A minibinder for a Myb-like domain-containing protein from Zostera marina

The starting design was a 65-residue, three-helix minibinder that laid its first two helices against a mostly helical face of its target, a Myb-like domain-containing protein from Zostera marina.

Target sequence: MSRFTRSRIIPDWSLHEMLTLILEIDAVYDEHGSNTISSHQKWNIIADHLIALNICRNSFQCRGKWDSLLFEYRVIKDWESRSRYQTASTSRSNGDDSYWCLKADKRKDLKLPIEFNRELFGLIEGFVIKRSSKPKIT

Starting binder: DELLEELKEIIRKYIPLANVAKLIFAHKIIRKARKNAGGSNEEEIRKKIKKLRERMEEEEKKASQ

Predicted starting complex, target first:
């Protein structure tokens, strides 16, 4: 049984691997929409595109990483919403109490992701906003 | 296909040195190259690839100083 090789041996994604993943997800979803090919086919294409760019991650790994990034994105997004509301209530006036201004130890105390790249967040946010509107596809 | 292979070479060589903006720009060119099956925009894409390579080479020189 070599079950543990998948979770412990696989190297963590570098920033450029993660950025490229988001860009490829966006490209594939733009090209194929939700109705033209299956979700499994989309993830196979995404993985193939990454392999062609020397990012050797299979479709299962790509989808798993995307789910993880989305989860962390939503944790940060939710905290940003609560923090701005609470900050306004407690009279902190400048509004610079964002996740991006927190030090790592404070992020840990607040149970937020300790590290999350701002440009990566922006790409994910762009993807989410694009897909949260209701586009009419003819 | 040869345009896409050239882009892959540039990215593989320079990706550790590329800033995020250059990576995004390179990926926009990749998307255009994939869509250009008929070759109608090939010259435009080649010009963008040349420009990308020049910018990456300048970044490499800075990093080595």
């Amino acid at each position: 049984m070599s079950r543990f090789t998948r979770s412990r041996i696989i190297p963590d994604w570098s920033l450029h691997e993660m950025l490229t993943l988001i860009l490829e997800i966006d490209a594939v979803y733009d090209e194929h929409g939700s109705n033209t090919i299956s979700s499994h086919q989309k993830w196979n294409i995404i993985a193939d595109h990454l392999i062609a760019l020397n990012i050797c991650r299979n479709s299962f790994q790509c989808r798993g990483k995307w789910d993880s990034l989305l989860f962390e994105y939503r944790v940060i997004k939710d905290w940003e919403s609560r923090s701005r509301y609470q900050t306004a209530s407690t009279s902190r006036s400048n509004g610079d109490d964002s996740y991006w201004c927190l030090k790592a130890d404070k992020r840990k105390d607040l149970k937020l992701p300790i590290e999350f790249n701002r440009e990566l967040f922006g790409l994910i946010e762009g993807f989410v906003i694009k897909r949260s509107s209701k586009p009419k596809i003819t | 296909d040869e345009l896409l292979e050239e882009l892959k070479e540039i990215i593989r060589k320079y990706i550790p040195l590329a800033n995020v903006a250059k990576l995004i720009f390179a990926h926009k060119i990749i998307r255009k190259a994939r869509k250009n099956a008929g070759g109608s925009n090939e010259e435009e894409i080649r010009k963008k690839i040349k420009k990308l390579r020049e910018r990456m080479e300048e970044e490499e020189k800075k990093a080595s100083q």

The first helix touched target His16 and the stretch from Ala52 to Asn54. The second ran from a hydrophobic patch around target Leu19 to an acidic one formed by Glu24, Asp26, Asp30 and Glu31. All structures and binding effects here were computed and would need confirming by experiment. Each mutant was compared with its parent, the best design at the time.

The first mutant changed Lys8 to Gln and Val20 to Ala. Lys8, in the first helix, had touched target Ala52 and Leu53, while Val20, at the start of the second, lay against target Leu19 and Glu119. With these mutations, the binder was predicted to hold the target far more firmly, and it became the parent. Gln8 kept only Leu53 and Ala20 only Glu119, but binder Ile11 and Arg12 now also reached Leu53. Shorter side chains may have let the helices settle closer.

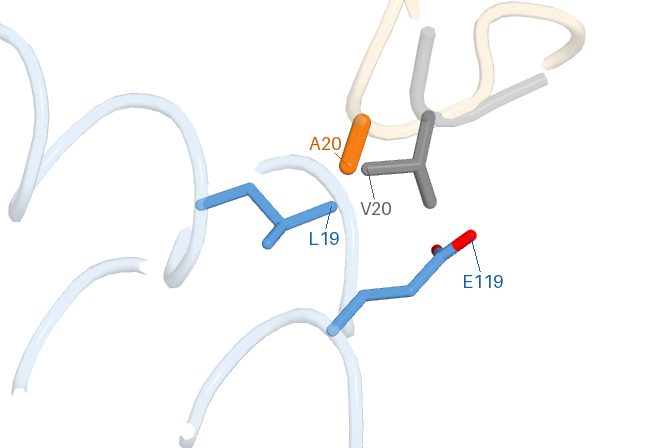
Val20 to Ala, with the old side chain gray, the new one orange, and target Leu19 and Glu119 blue. These views use one predicted model apiece and draw its polar contacts as dashes; only those that persist from model to model count as bonds in the text.

Next came Ile11 to Val, Ala20 to Ser and Lys32 to Met. Ile11 had rested on target Leu53 and Ala20 on target Glu119, while Lys32 had no steady partner. The model said these mutations strengthened the interface, and all were carried forward. Val11 kept its contact, Met32 made none, and Ser20 hydrogen-bonded to Glu119. A small hydroxyl beside a carboxylate was a plausible source of the gain, though it was not tested alone.

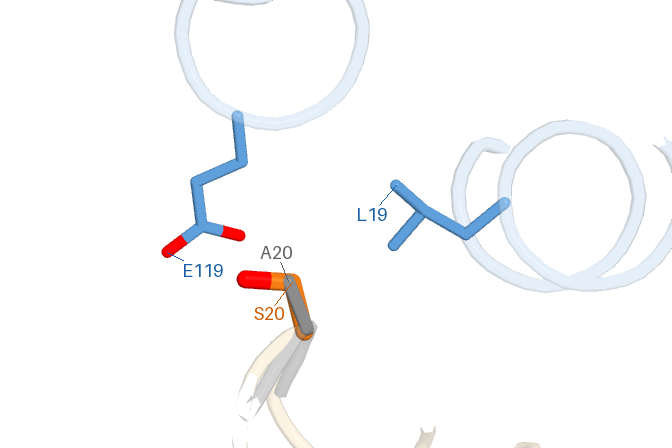
Ala20 to Ser, with target Leu19 and Glu119.

Ala18 to Glu and Asn19 to Ala, in the loop between the binding helices, came with Ile29 to Val, off the interface. Ala18 had made a backbone hydrogen bond to target His16, and Asn19 had grazed target Glu119. This mutant was predicted to bind far worse. Glu18 kept the bond and Ala19 added another to His16, so the contacts did not explain the loss.

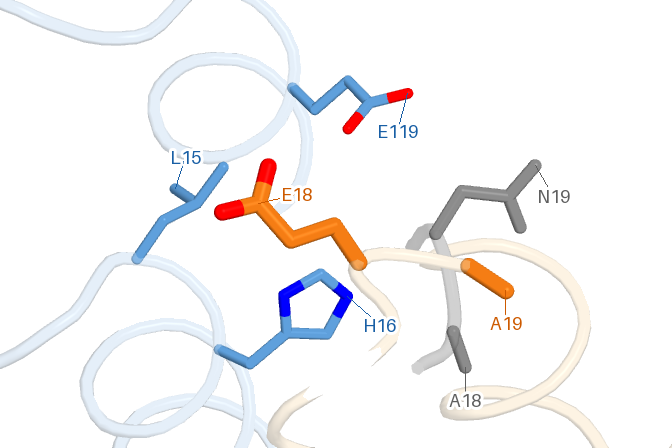
Ala18 to Glu and Asn19 to Ala, with target Leu15, His16 and Glu119.

Another mutant combined Glu6 to Gln, Asn19 to Ala and Ile24 to Tyr. Only Ile24 had been well engaged, against target Leu23 and Leu123. The computed effect was strongly unfavorable. Tyr24 still met both leucines, but binder Arg34 lost its hydrogen bond to target His49. The ring may have shifted the helix, or the loop may have needed Asn19 for its shape.

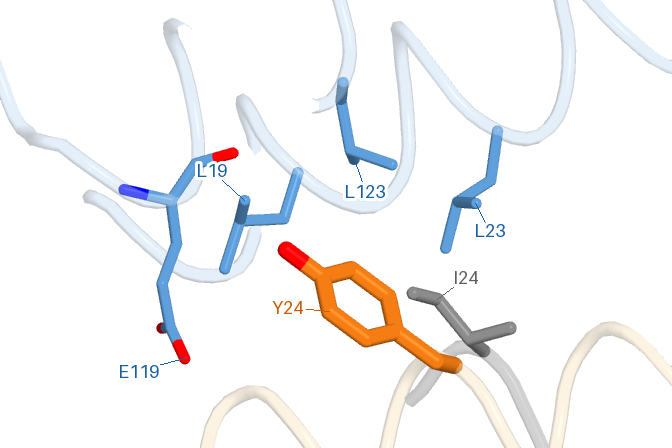
Ile24 to Tyr, with target Leu19, Leu23, Glu119 and Leu123.

Ser20 to Thr, Leu23 to Phe and Ile24 to Val all fell early in the binder's second helix. Ser20 had bonded to target Glu119, binder Leu23 had touched target Leu19, and Ile24 had met target Leu23 and Leu123. The mutant was modelled as a much weaker binder than the parent. Thr20 lost the bond, Val24 lost Leu123, and Phe23 spread onto target Thr20 and Leu23. Hydrogen bonds from binder Ala18 and His27 also disappeared, suggesting that the repacking displaced the helix.

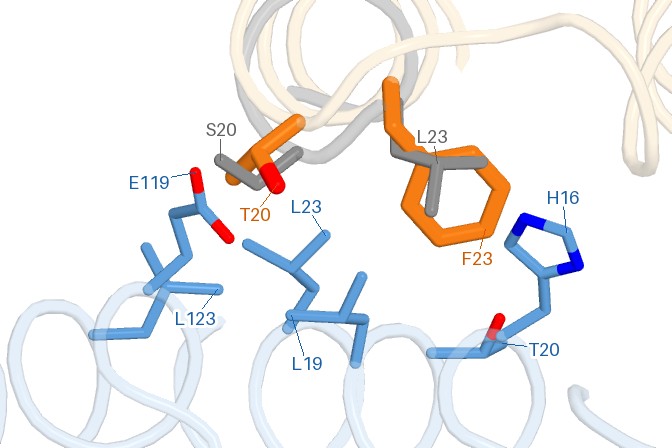
Leu23 to Phe and Ser20 to Thr, with target Leu19, Thr20, Leu23 and Glu119.

Ala18 to Glu was then paired with Ile30 to Leu. The Ala18 backbone had bonded to target His16, and Ile30 had leaned on target Leu53. These mutations undermined the predicted interaction. Both new residues only brushed their partners, and binder Leu23 left target Leu19, which pointed to a shifted pose without showing which mutation caused it.

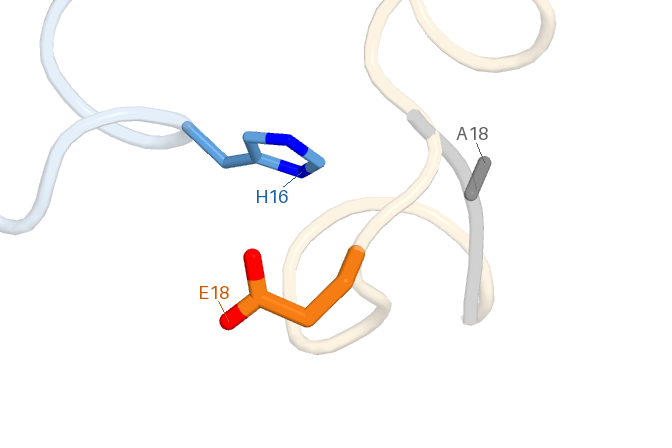
Ala18 to Glu beside target His16, with the old binder laid onto the new pose.

Pro16 to Ala, Ser20 to Val and Asn41 to Gly followed. Pro16, ending the first helix, had skimmed target His16, Ser20 had bonded to target Glu119, and Asn41 lay in a loop off the interface. With these mutations, the binder was expected to hold the target far less firmly. Val20 touched target His16, Leu19 and Glu119 but offered no hydroxyl, and binder Ile24 lost target Leu123. A branched side chain at position 20 may have propped the surfaces apart.

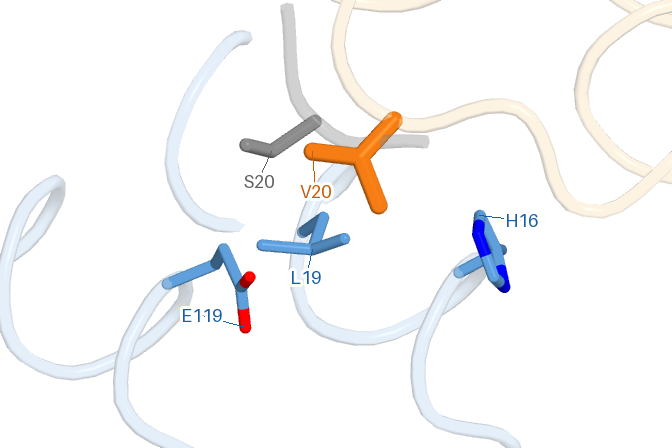
Ser20 to Val, with target His16, Leu19 and Glu119.

The next mutant carried Gln8 to Glu, Pro16 to Arg and Ser20 to Thr. On the target, the old residues had respectively touched Leu53, grazed His16 and bonded to Glu119. The model said the mutations weakened the interface. Glu8 kept Leu53, Arg16 found no partner, and Thr20 bonded to target His16 instead. Binder Leu23 and Ile24 lost their leucine contacts, a cost the new bonding apparently did not repay.

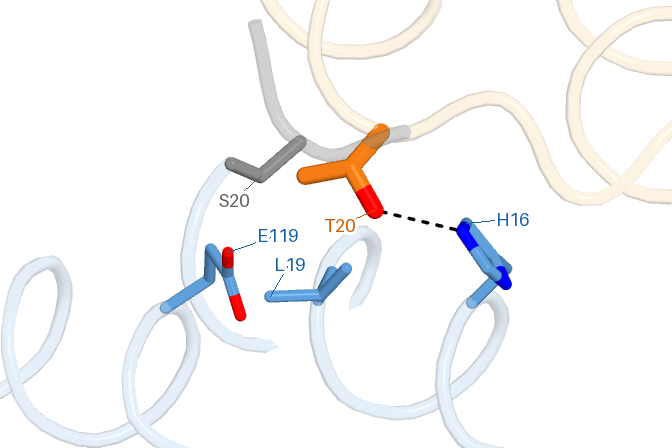
Ser20 to Thr, with target His16, Leu19 and Glu119.

Pro16 to Gly and Ile24 to Leu were tried with Arg34 to His. Pro16 had brushed target His16, and Ile24 had met target Leu23 and Leu123. Arg34 had formed a salt bridge with target Glu24 and a hydrogen bond with target His49. This mutant was predicted to bind far worse and could not be placed reliably on the target. Histidine, shorter and mostly neutral, probably could not replace the arginine, and glycine may have loosened the turn.

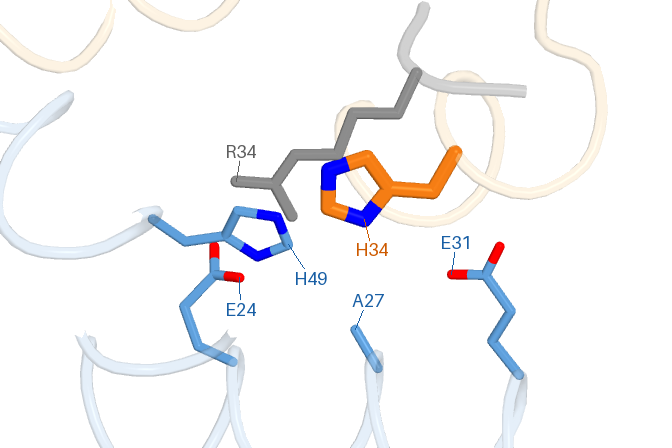
Arg34 to His, with target Glu24, Ala27, Glu31 and His49.

Ala18 to Asp, Ser20 to Val and Arg34 to Lys changed residues that had hydrogen-bonded to target His16, Glu119 and His49, respectively. The computed effect was heavily unfavorable, and the binding pose was uncertain. Lysine kept the charge but lacked arginine's broad hydrogen-bonding group, although either accompanying mutation could also have been responsible.

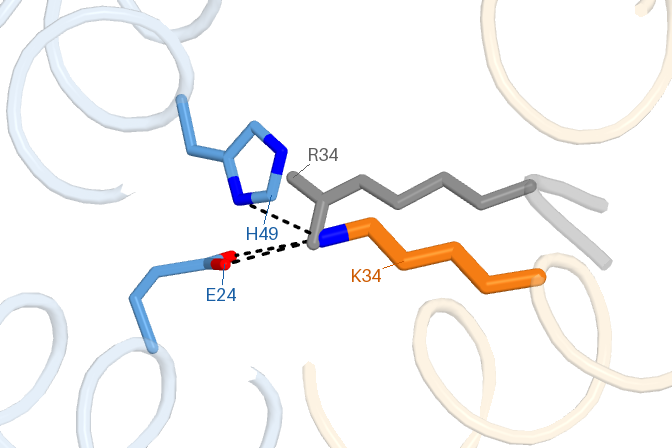
Arg34 to Lys, with target Glu24 and His49.

Another combination was Ala18 to Gly, His27 to Asp and Arg34 to Tyr. Ala18 had bonded to target His16, while His27 and Arg34 had both engaged target Glu24, with His27 also lying against target Leu23. The mutant was modelled as a far weaker binder than the parent, with no dependable pose. Placing an acid near Glu24 while removing a positive charge probably made that region repulsive.

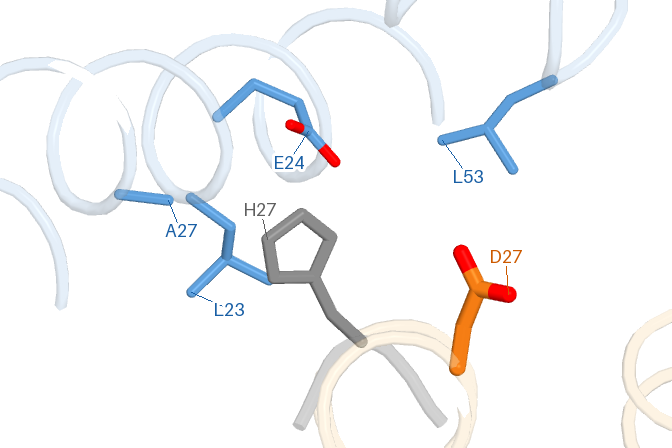
His27 to Asp, with target Leu23, Glu24, Ala27 and Leu53.

Arg12 to Leu was paired with Arg31 to Lys. Arg12 had bonded to the backbone of target Ala52 and lain along Leu53 and Asn54, while Arg31 had formed salt bridges with target Asp26 and Asp30. These mutations severely undermined the predicted interaction. Leu12 kept the packing without the bond, Lys31 reached only Asp30, and binder Ala18 lost its bond to target His16. Arginine's reach and multiple hydrogen-bond donors seemed to matter at one or both sites.

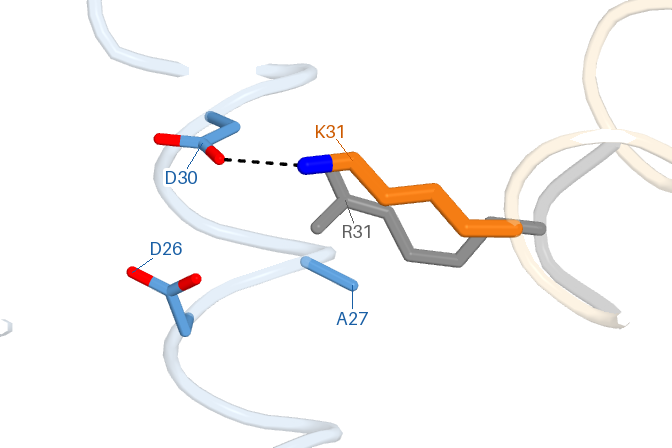
Arg31 to Lys, with target Asp26, Ala27 and Asp30.

Ala18 to Gln, Ile24 to Met and Arg34 to Tyr came next. On the target, Ala18 had engaged His16, Ile24 had met Leu23 and Leu123, and Arg34 had held Glu24 and His49. With these mutations, the binder was predicted to hold on far less firmly. No trustworthy pose emerged, but tyrosine's inability to form the salt bridge was one likely cost.

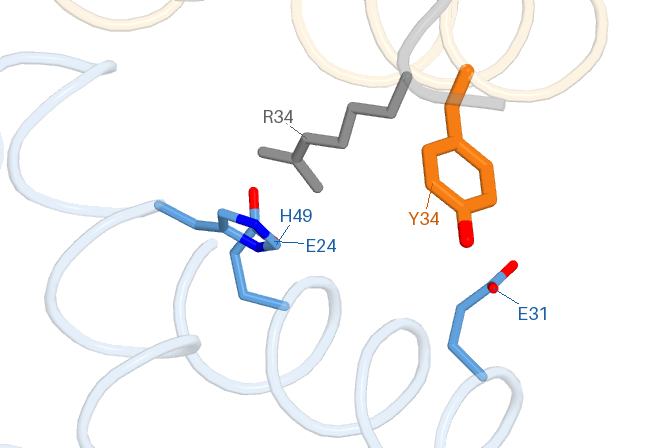
Arg34 to Tyr near target Glu24, Glu31 and His49, with the mutant laid onto the parent's pose.

Arg12 to Gly, Arg31 to Val and Arg34 to His changed the arginines that had bonded to the target's Ala52 backbone, its Asp26 and Asp30, and its Glu24 and His49. The model said this greatly weakened the interface, and it gave no reliable placement. The binder had probably lost too much of the charge that complemented the acidic patch.

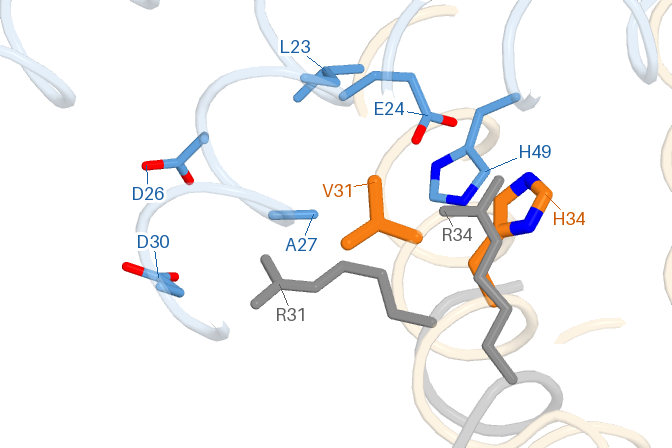
Arg31 to Val and Arg34 to His, with target Glu24, Asp26, Asp30 and His49.

Gln8 to Lys, Pro16 to Tyr and Leu23 to Tyr altered binder residues that had touched target Leu53, His16 (lightly) and Leu19. This mutant was expected to bind much worse. Lys8 regained target Ala52, and Tyr16 only grazed His16. Tyr23 left Leu19 for target Thr20 and Leu23, hydrogen-bonding to the threonine. As with phenylalanine earlier, the ring may have been too bulky for the site.

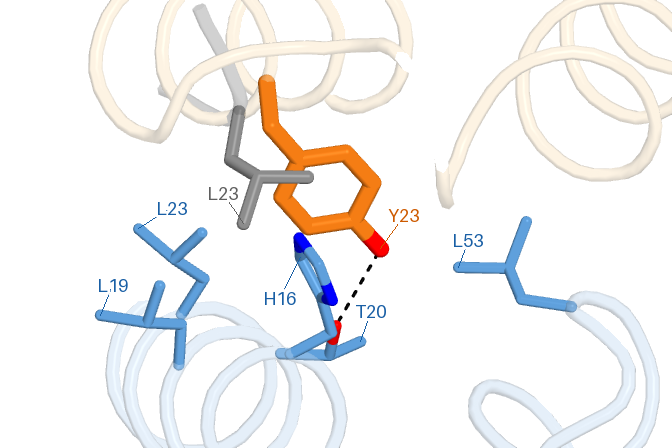
Binder Leu23 to Tyr, with target Leu19, Thr20 and Leu23.

Asp1 to Ser and Ser64 to Ala, at the chain ends, accompanied Ile30 to Leu. Only Ile30 had made a steady contact, with target Leu53. The computed effect was favorable, and this mutant became the parent. Leu30 stayed on Leu53, the ends remained free, and binder Ile24 lost target Leu23, so the contacts did not explain the gain. Leucine may simply have suited the helix better. The result also made Glu18 the likelier cause when the earlier Leu30 mutant fell behind.

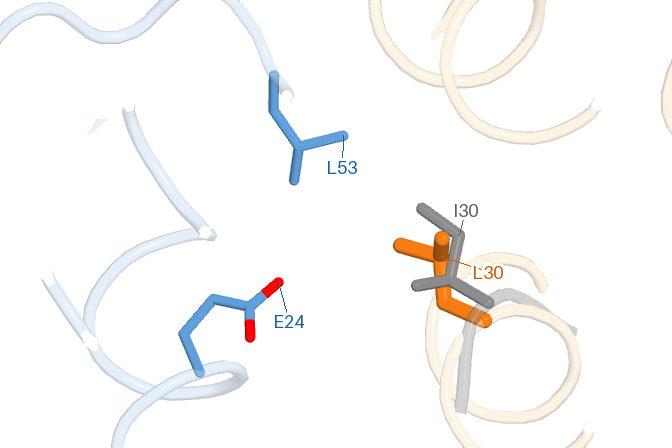
Ile30 to Leu, with target Glu24 and Leu53.

The new parent received Gln8 to Met, Ala18 to His and Ile24 to Phe, at positions that had contacted target Leu53, His16 and Leu123, respectively. The mutant was modelled as a much weaker binder than the parent, and its pose was unresolved. Added bulk in the loop and second helix may have prevented a close fit.

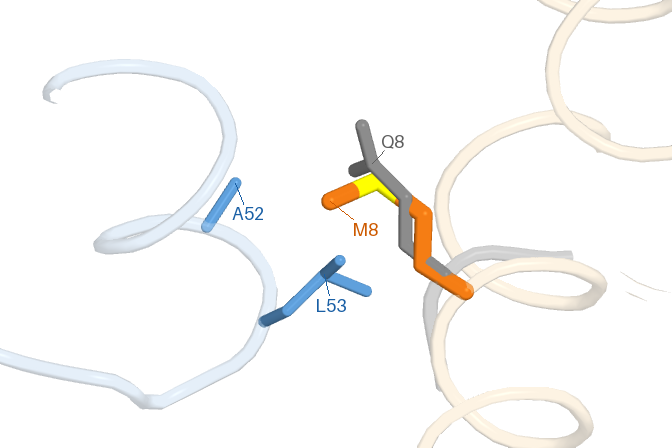
Gln8 to Met, with target Ala52 and Leu53.

Arg12 to Ile, Pro16 to His and Ser20 to Leu were also tried together. Arg12 had engaged target Ala52, Leu53 and Asn54, Pro16 had skimmed target His16, and Ser20 in this parent lay against target Leu19 and Glu119 without its earlier hydrogen bond. These mutations sharply undermined the predicted interaction. Ile12 kept only Leu53, the new histidine found no partner, and binder Ala18 lost its backbone bond. Leu20 kept both neighbors but may have crowded them.

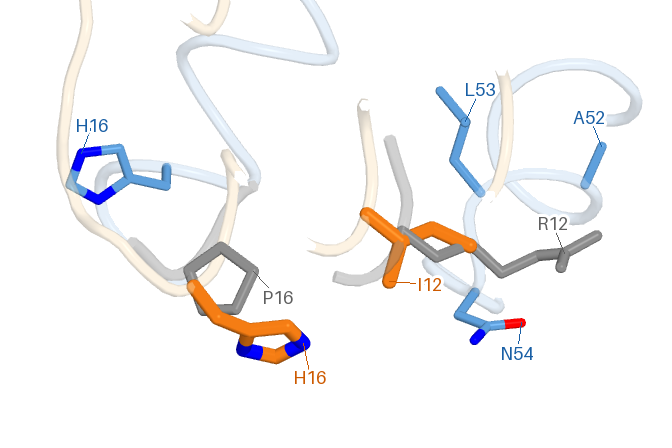
Arg12 to Ile and Pro16 to His, with target His16, Ala52, Leu53 and Asn54.

The best design overall carried Asp1 to Ser, Lys8 to Gln, Ile11 to Val, Val20 to Ser, Ile30 to Leu, Lys32 to Met and Ser64 to Ala. It was predicted to bind far better than the starting design, with a confidently modelled interface.

Final binder: SELLEELQEIVRKYIPLANSAKLIFAHKILRMARKNAGGSNEEEIRKKIKKLRERMEEEEKKAAQ

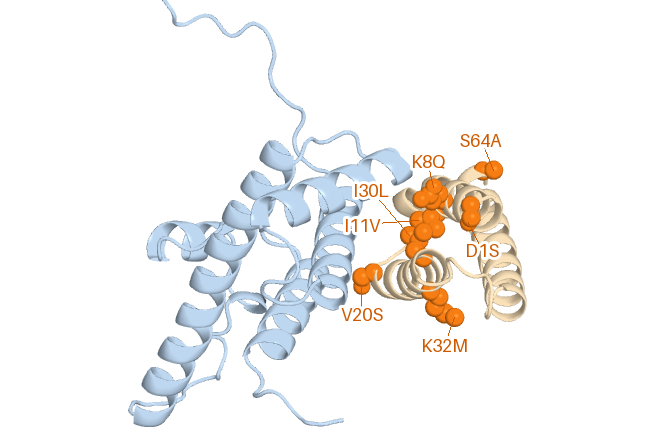
The final complex, with the target pale blue, the binder pale orange, and side chains that differ from the start as orange spheres.

No mutation was tested alone, so the preferences at single positions remained inferences. At the target's acidic patch, the predictions favored long, positive side chains: binder Arg31 for Asp26 and Asp30, and binder Arg34 for Glu24 and His49. Binder His27 added a hydrogen bond to target Glu24, and the unvaried Lys35 paired with target Glu31. Around target Leu53, they favored aliphatic packing from binder Val11, Ile15 and Leu30, with Gln8 alongside and Arg12 bonding to the target backbone.

Near target His16, Leu19, Glu119 and Leu123, the predictions favored a close fit, with the binder's Pro16 and Asn19 retained, small residues such as Ala18 and Ser20, and aliphatic Leu23 and Ile24. They went against mutants with larger side chains at binder positions 18 and 20, aromatic rings at 23 and 24, an acid at 27, or any tested replacement of the interface arginines, even by lysine.